The chi subunit of bacterial DNA polymerase III poses a mixed chemical problem: exposed aromatic side chains lie among arginines and lysines, so a binder must cover greasy patches while accommodating positive charge. Here an 81-residue minibinder faces that surface.

Target: MTEVAFHFNAPDKLAYVCRLARKALRHRTQLVVLGSPPLLKALSPRLWSVSPTDFLAHAGEGDGADIMAFSPVVLLERLDGAPHHDMLVNLGGEVPEGFERFARVVEVVSATDEEDRHLARQRWKHYAAQGISIKRHDLVLKE

Starting binder: QNVDTSKLSPENLILLYLIRINMLIVELYGGEDENDPEWKAMMNAPEDKDAHLSYDERIRRARAAGDHAFARFLLEDMAAQ

Predicted complex (target, then binder):
């Protein structure tokens, strides 16, 4: 059964995805990141330069099926042909078509982008209406 | 991991090696850390058990628990309806 977790109040969604991907690699968890072409084009350079001395290699649809299947981190515009299903990170505004195949879905929500937050609440309601177990991870420190 | 390299473009061959380097570094110098609290918090976040309740009740419970950021998130959703 797919688990959905909302990681909300991210001050910089792309920075958070880089941090999550770095952790996933270290913990041997394979990751698919779903997003629009502009978001993925913005994300890719940040993964290559995740720190001054480190990089996170990743593959996308244009790199061929063999390379995608080999890569722990995969960036996709659509979930068709996803090479693994450990974890999905959704950067899009809509409930991803095909999310049910994944063991985990991480929904990343901006701290400041009101449209992103509005769309995330719509996705939350959608998952709740389907009876999906929803977990929440607040990226703001406790009081 | 055995990928047939004989038909890869130079760009894809470089990419394959960079992916390989990432995986090797984890194997040699990194790997699972039982005491990684950030990873545990990311992967073991609490369930939203109150999702079935009215907004007023969810907000009251969030505030009572000291979860003021979540209470704010719920208030924003209620105001948007």
């Amino acid at each position: 059964m797919t688990e959905v977790a909302f990681h909300f109040n991210a001050p910089d969604k792309l920075a958070y995805v880089c941090r999550l991907a770095r952790k996933a690699l270290r913990h041997r968890t394979q990751l698919v990141v779903l997003g629009s072409p502009p978001l993925l084009k913005a994300l890719s350079p940040r993964l290559w330069s995740v720190s001054p001395t480190d990089f996170l290699a990743h593959a996308g649809e244009g790199d061929g099926a063999d390379i995608m299947a080999f890569s722990p981190v995969v960036l996709l515009e659509r979930l068709d042909g996803a090479p693994h299903h450990d974890m999905l990170v959704n950067l899009g505004g809509e409930v991803p078509e095909g999310f049910e195949r994944f063991a985990r879905v991480v929904e990343v929500v901006s701290a400041t982008d009101e449209e992103d937050r509005h769309l995330a609440r719509q996705r939350w309601k959608h998952y709740a209406a389907q009876g999906i177990s929803i977990k929440r991870h607040d990226l703001v420190l406790k009081e | 991991q055995n990928v047939d390299t004989s038909k890869l473009s130079p760009e894809n061959l470089i990419l394959l090696y960079l992916i390989r380097i990432n995986m090797l570094i984890v194997e040699l110098y990194g790997g699972e850390d039982e005491n990684d609290p950030e990873w545990k918090a990311m992967m073991n976040a609490p369930e939203d058990k109150d999702a079935h309740l009215s907004y007023d009740e969810r907000i009251r419970r969030a505030r009572a628990a000291g979860d003021h950021a979540f209470a704010r998130f719920l208030l924003e959703d209620m105001a948007a309806q």

All structures and binding effects are computed estimates awaiting experimental confirmation. Numbered positions are the binder's, and named residues are the target's unless marked otherwise. Each mutant is built on the best design so far, the baseline, and only improvements are carried forward.

## Mutant 1

The swap is D to S at position 48, a loop aspartate lying against W124 and hydrogen-bonding to I134. In silico, it should not alter affinity. Serine keeps both interactions, the bond presumably because it joins backbone atoms.

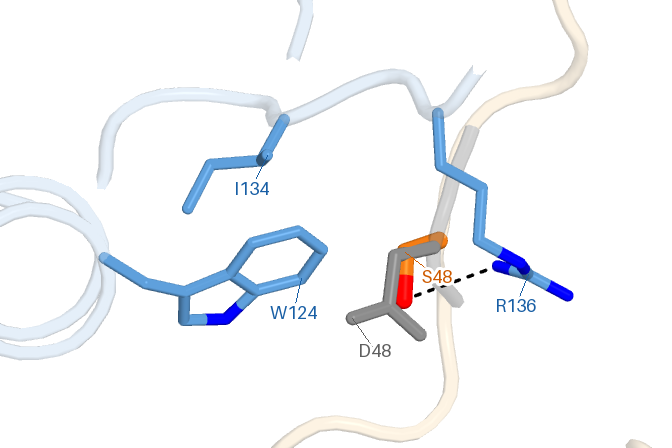
D to S at position 48, old side chain gray and new orange, with target W124, I134 and R136 in blue. In every panel, a dashed line is a polar contact in that particular model; a bond that most other predictions lack is treated as absent in the text.

## Mutant 2

Introduce M to E at position 43 (against M87 and R104), P to E at 46 (backbone-bonded to R136) and F to W at 73 (against R117, R121 and W124), and you get no predicted shift in binding. Tryptophan reaches F8 and V109, and glutamate 43 pairs with R104, perhaps offsetting lost backbone bonds.

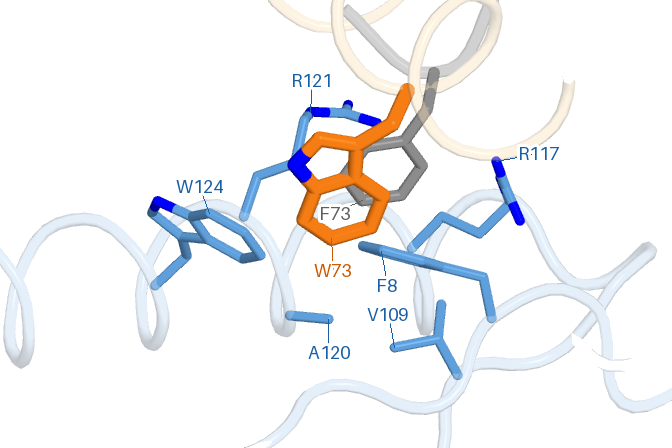
F to W at position 73, with target F8, V109, R121 and W124.

## Mutant 3

Checked in silico, M to Y at position 42, where helix 2 meets H7 and Y16, looks like a wash. The ring adds L20 and H137, but backbone bonds to H7 and R104 disappear, plausibly an even trade.

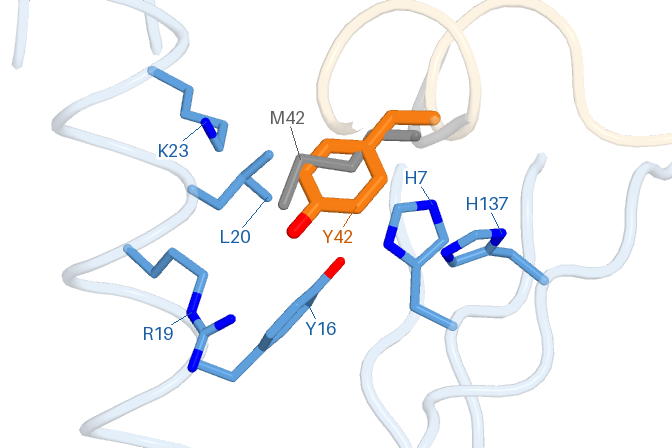
M to Y at position 42, with target H7, Y16, L20 and H137.

## Mutant 4

This combines E to F at position 32 (grazing R26 and H27), M to E at 42 (against H7 and Y16) and E to D at 47 (grazing K135). Binding is expected to decrease. Salt bridges form to R19 and K135, but may not repay the loss of methionine's packing against Y16.

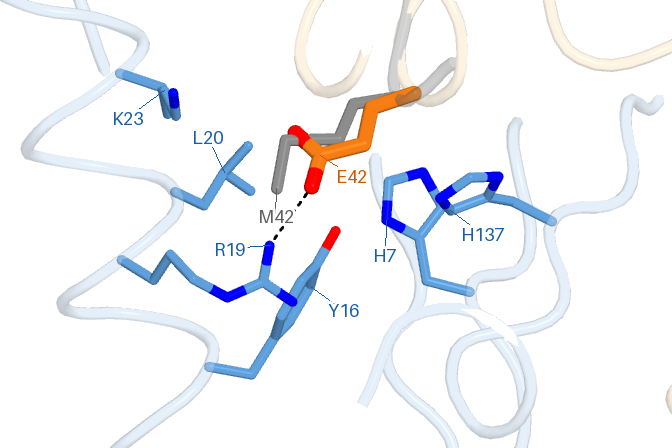
M to E at position 42, with target H7, Y16 and R19.

## Mutant 5

With M to I at position 43, replacing the methionine against M87 and R104, predicted binding is about the same as the baseline's. Isoleucine holds R104 alone, suggesting the M87 contact is dispensable.

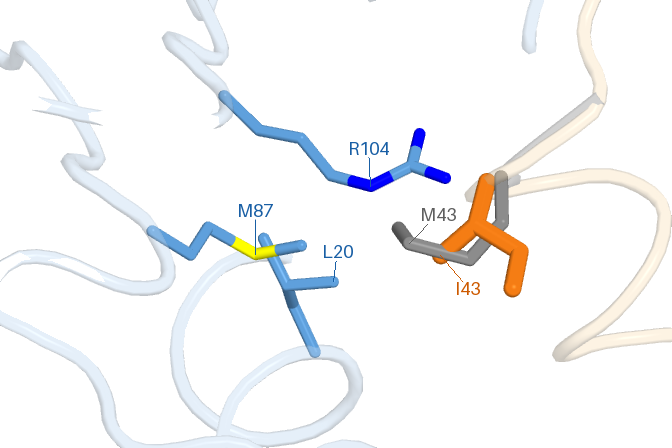
M to I at position 43, with target M87 and R104.

## Mutant 6

The swaps are V to D at position 26 (against L25 and R26), E to D at 38 (paired with R19 and K23) and A to E at 45 (against H137). In silico, they should lower affinity. New salt bridges appear, but position 26 loses its hydrophobic packing and the shorter acid at 38 misses R19; either could be costly.

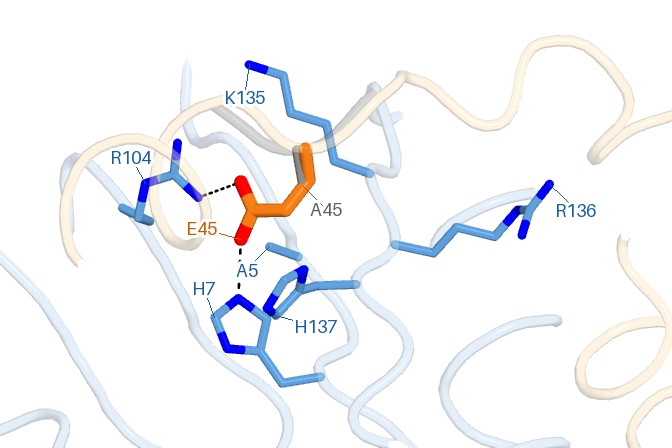
A to E at position 45, with target H7, R104 and H137.

## Mutant 7

Introduce L to I at position 15 (against W48, D63 and I67), E to K at 32 (near R26) and E to K at 76 (paired with R117 and R121), and modelled binding does not shift. Isoleucine withdraws and neither lysine finds a steady partner. The contacts do not explain this tolerance.

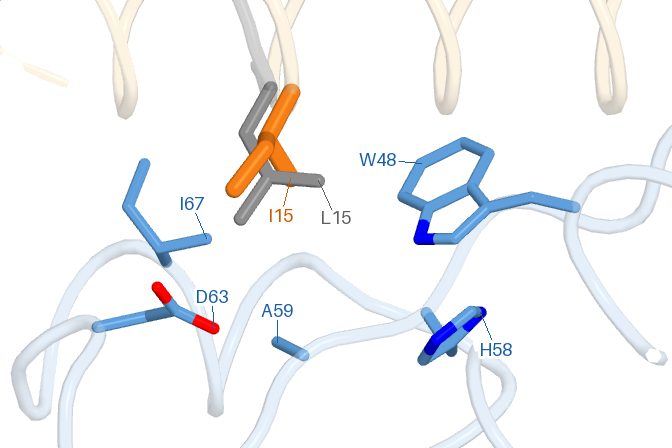
L to I at position 15, with target W48, D63 and I67.

## Mutant 8

The binder's first residue rests on target F70. Checked in silico, Q to L at position 1 looks neutral. Leucine touches the same ring, and a probably mobile terminus gains little from extra grease.

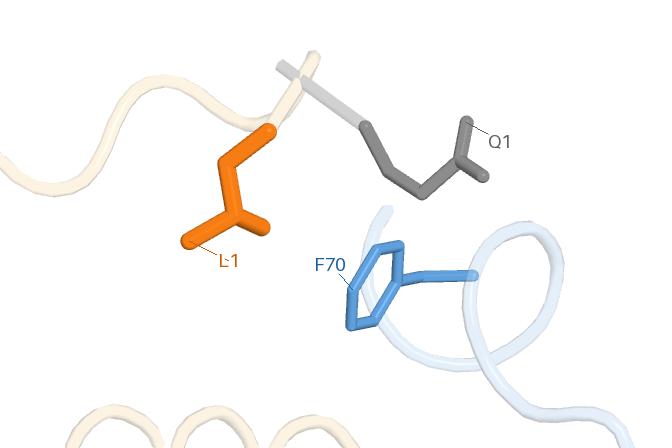
Q to L at position 1, with target F70.

## Mutant 9

Next is D to W at position 33, where the helix 1 aspartate only brushes H27. Binding is expected to increase, making this the baseline. Tryptophan lies against R26, probably supplying packing that aspartate is too short to offer.

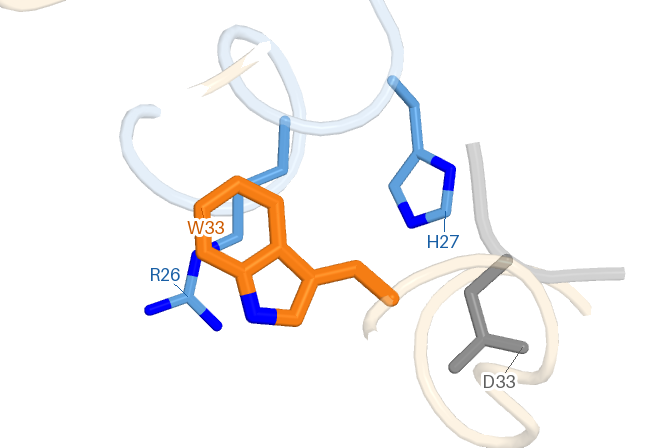
D to W at position 33, with target R26 and H27.

## Mutant 10

With N to M at position 22 (bonded to the F55 and A57 backbone), M to V at 43 (against M87 and R104) and D to W at 77 (paired with R121 and K125), predicted binding stays level. Methionine spreads onto L56 and P72, and tryptophan onto A120 and W124, so packing may compensate for lost polar bonds.

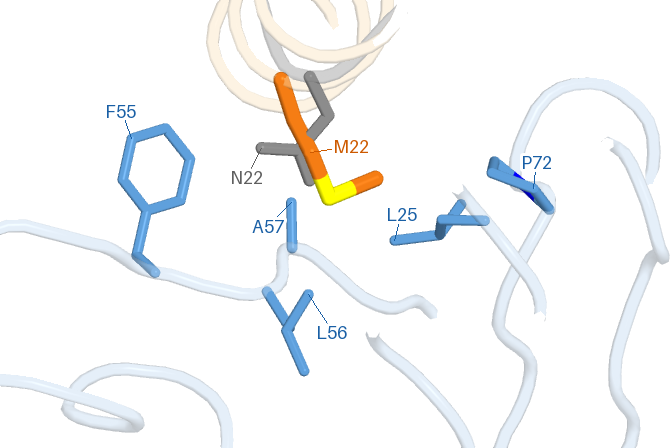
N to M at position 22, with target F55, L56, A57 and P72.

## Mutant 11

The swaps are L to A at position 18 (against W48 and F55), W to D at 33 (against R26) and F to Y at 70 (against F8, W124 and R136). In silico, they should lower affinity. Aspartate undoes the previous gain, a likely contributor, while alanine offers less surface and tyrosine loses W124.

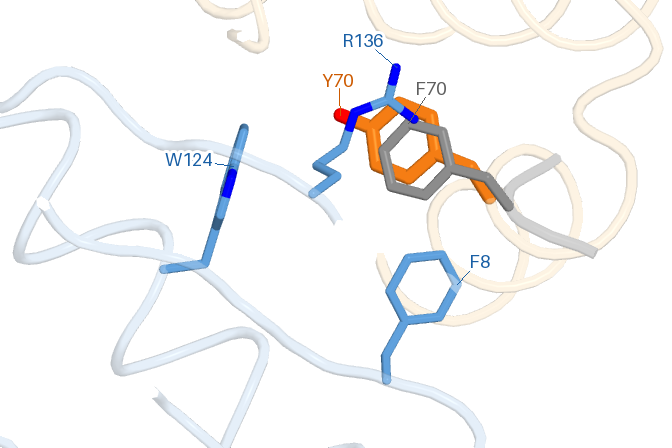
F to Y at position 70, with target F8, W124 and R136.

## Mutant 12

Introduce R to P at position 20 (against target F70), H to N at 52 (no steady partner) and F to Y at 73 (against F8, R117, R121 and W124), and predicted binding declines. Asparagine gains A128, but tyrosine loses R121. Proline probably distorts helix 1, where neighboring contacts fall away.

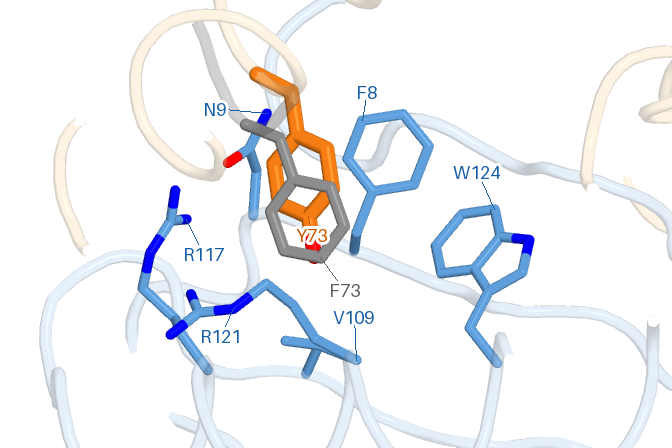
F to Y at position 73, with target F8, R117, R121 and W124.

## Mutant 13

This combines L to Y at position 16 (against I67 and F70), W to E at 33 (against R26) and A to G at 69 (grazing F8 and D138). Checked in silico, it looks like an upgrade and becomes the baseline. Tyrosine keeps leucine's partners, glutamate lies along R26 and H27, and glycine's backbone bonds to D138. Removing the methyl may let helix 4 approach more closely, though no swap can be credited alone.

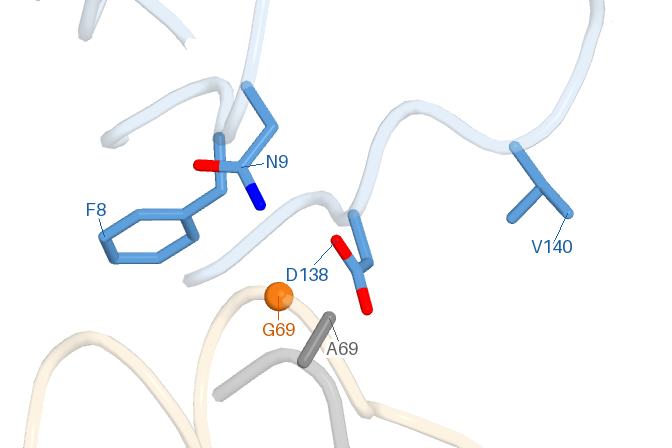
A to G at position 69, with target F8, N9 and D138.

## Mutant 14

Consider L to V at position 18 (against W48 and F55), N to Y at 22 (bonded to the F55 and A57 backbone) and E to H at 38 (paired with R19 and K23). Binding is expected to fall sharply. Valine and tyrosine still pack, but the backbone bonds and salt bridges vanish, probably too much to lose together.

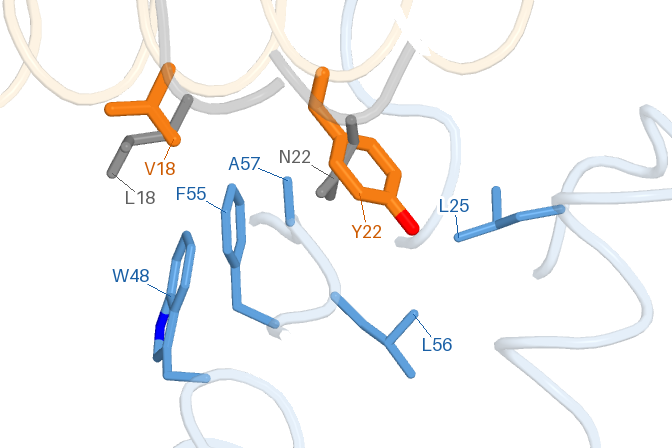
N to Y at position 22 and L to V at 18, with target W48, F55 and A57.

## Mutant 15

With N to Q at position 12 (against I67), E to D at 33 (against R26 and H27) and W to F at 39 (against K23, A24, H27 and T29), predicted binding is weaker than the baseline's. Glutamine bonds to the D63 backbone, but aspartate loses R26 and phenylalanine loses T29, suggesting that reach matters here.

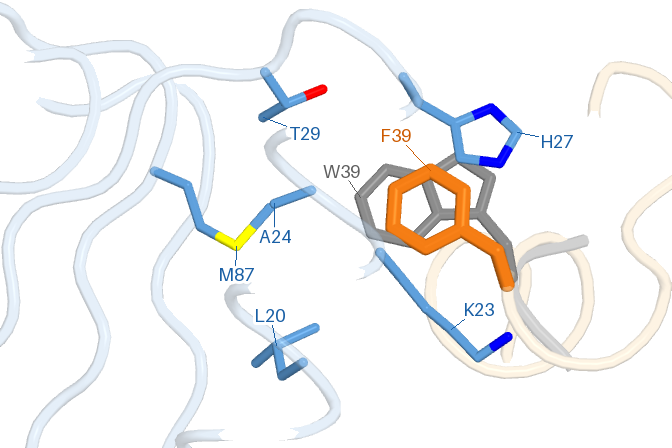
W to F at position 39, with target K23, A24, H27 and T29.

## Mutant 16

The swaps are V to F at position 26 (against L25, R26 and R28), M to E at 43 (against R104) and R to L at 72 (bonded to A111 and E114). In silico, they should lower affinity. Glutamate pairs with R104, as in neutral mutant 2, so suspicion falls on leucine forfeiting arginine's bonds or phenylalanine losing R28.

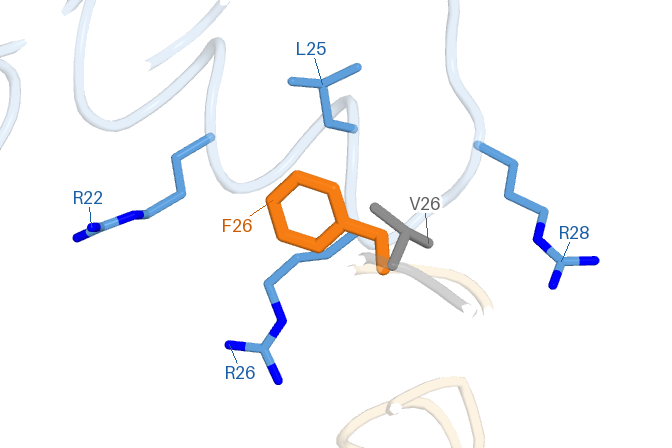
V to F at position 26, with target L25, R26 and R28.

## Mutant 17

Introduce N to Y at position 12 (against I67), W to N at 39 (against K23, A24, H27 and T29) and F to Q at 73 (among F8, V109, A120, R121 and W124), and you get a steep predicted decline. Tyrosine bonds to D63 and G64, but asparagine retains only K23 and glutamine hardly engages. Losing both aromatic anchors is the likely cause.

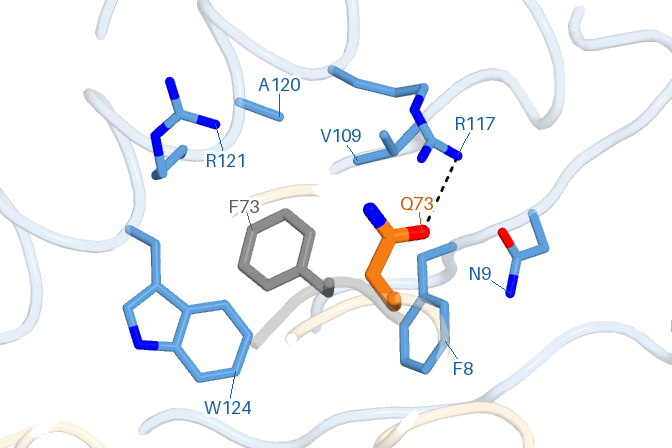
F to Q at position 73, with target F8, V109, R121 and W124.

## What the target wants

The best design is mutant 13, predicted to bind far better than the start. Its net swaps are L to Y at position 16, D to E at 33 and A to G at 69.

Final binder: QNVDTSKLSPENLILYYLIRINMLIVELYGGEEENDPEWKAMMNAPEDKDAHLSYDERIRRARAAGDHGFARFLLEDMAAQ

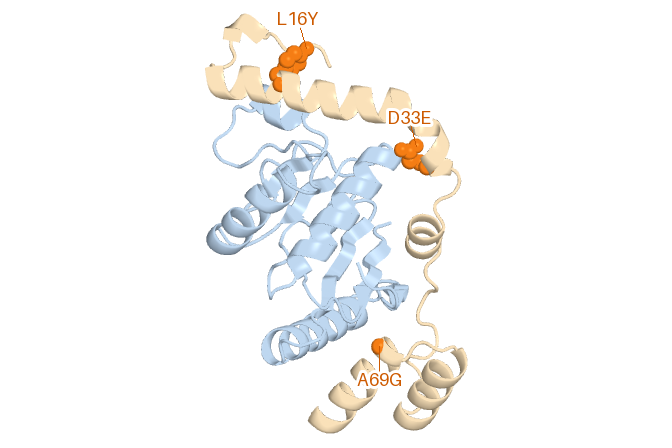
The final complex, target pale blue and binder pale orange, with side chains that differ from the start as orange spheres.

The predictions favor a hydrophobic helix 1 face, including positions 16, 18 and 19, over target W48, F55, I67 and F70, with a compact valine at 26. They favor aromatic anchors: tryptophan at 39, phenylalanine at 70, and phenylalanine or tryptophan at 73. Position 33 does better with enough length to lie along R26, as tryptophan and glutamate do.

Around these, the favored design places glutamate at 38 to reach R19 and K23, asparagine at 22 against the target backbone (methionine is tolerated), glycine at 69 beside D138 and arginine at 72 opposite E114. Positions 1, 43 and 48 look permissive.

The predictions argue against aspartate at 33, proline within helix 1, small polar replacements for the anchors, and acids at 26 or 42, even when they form salt bridges. Most of these preferences come from combined swaps, so each residue's share remains an inference.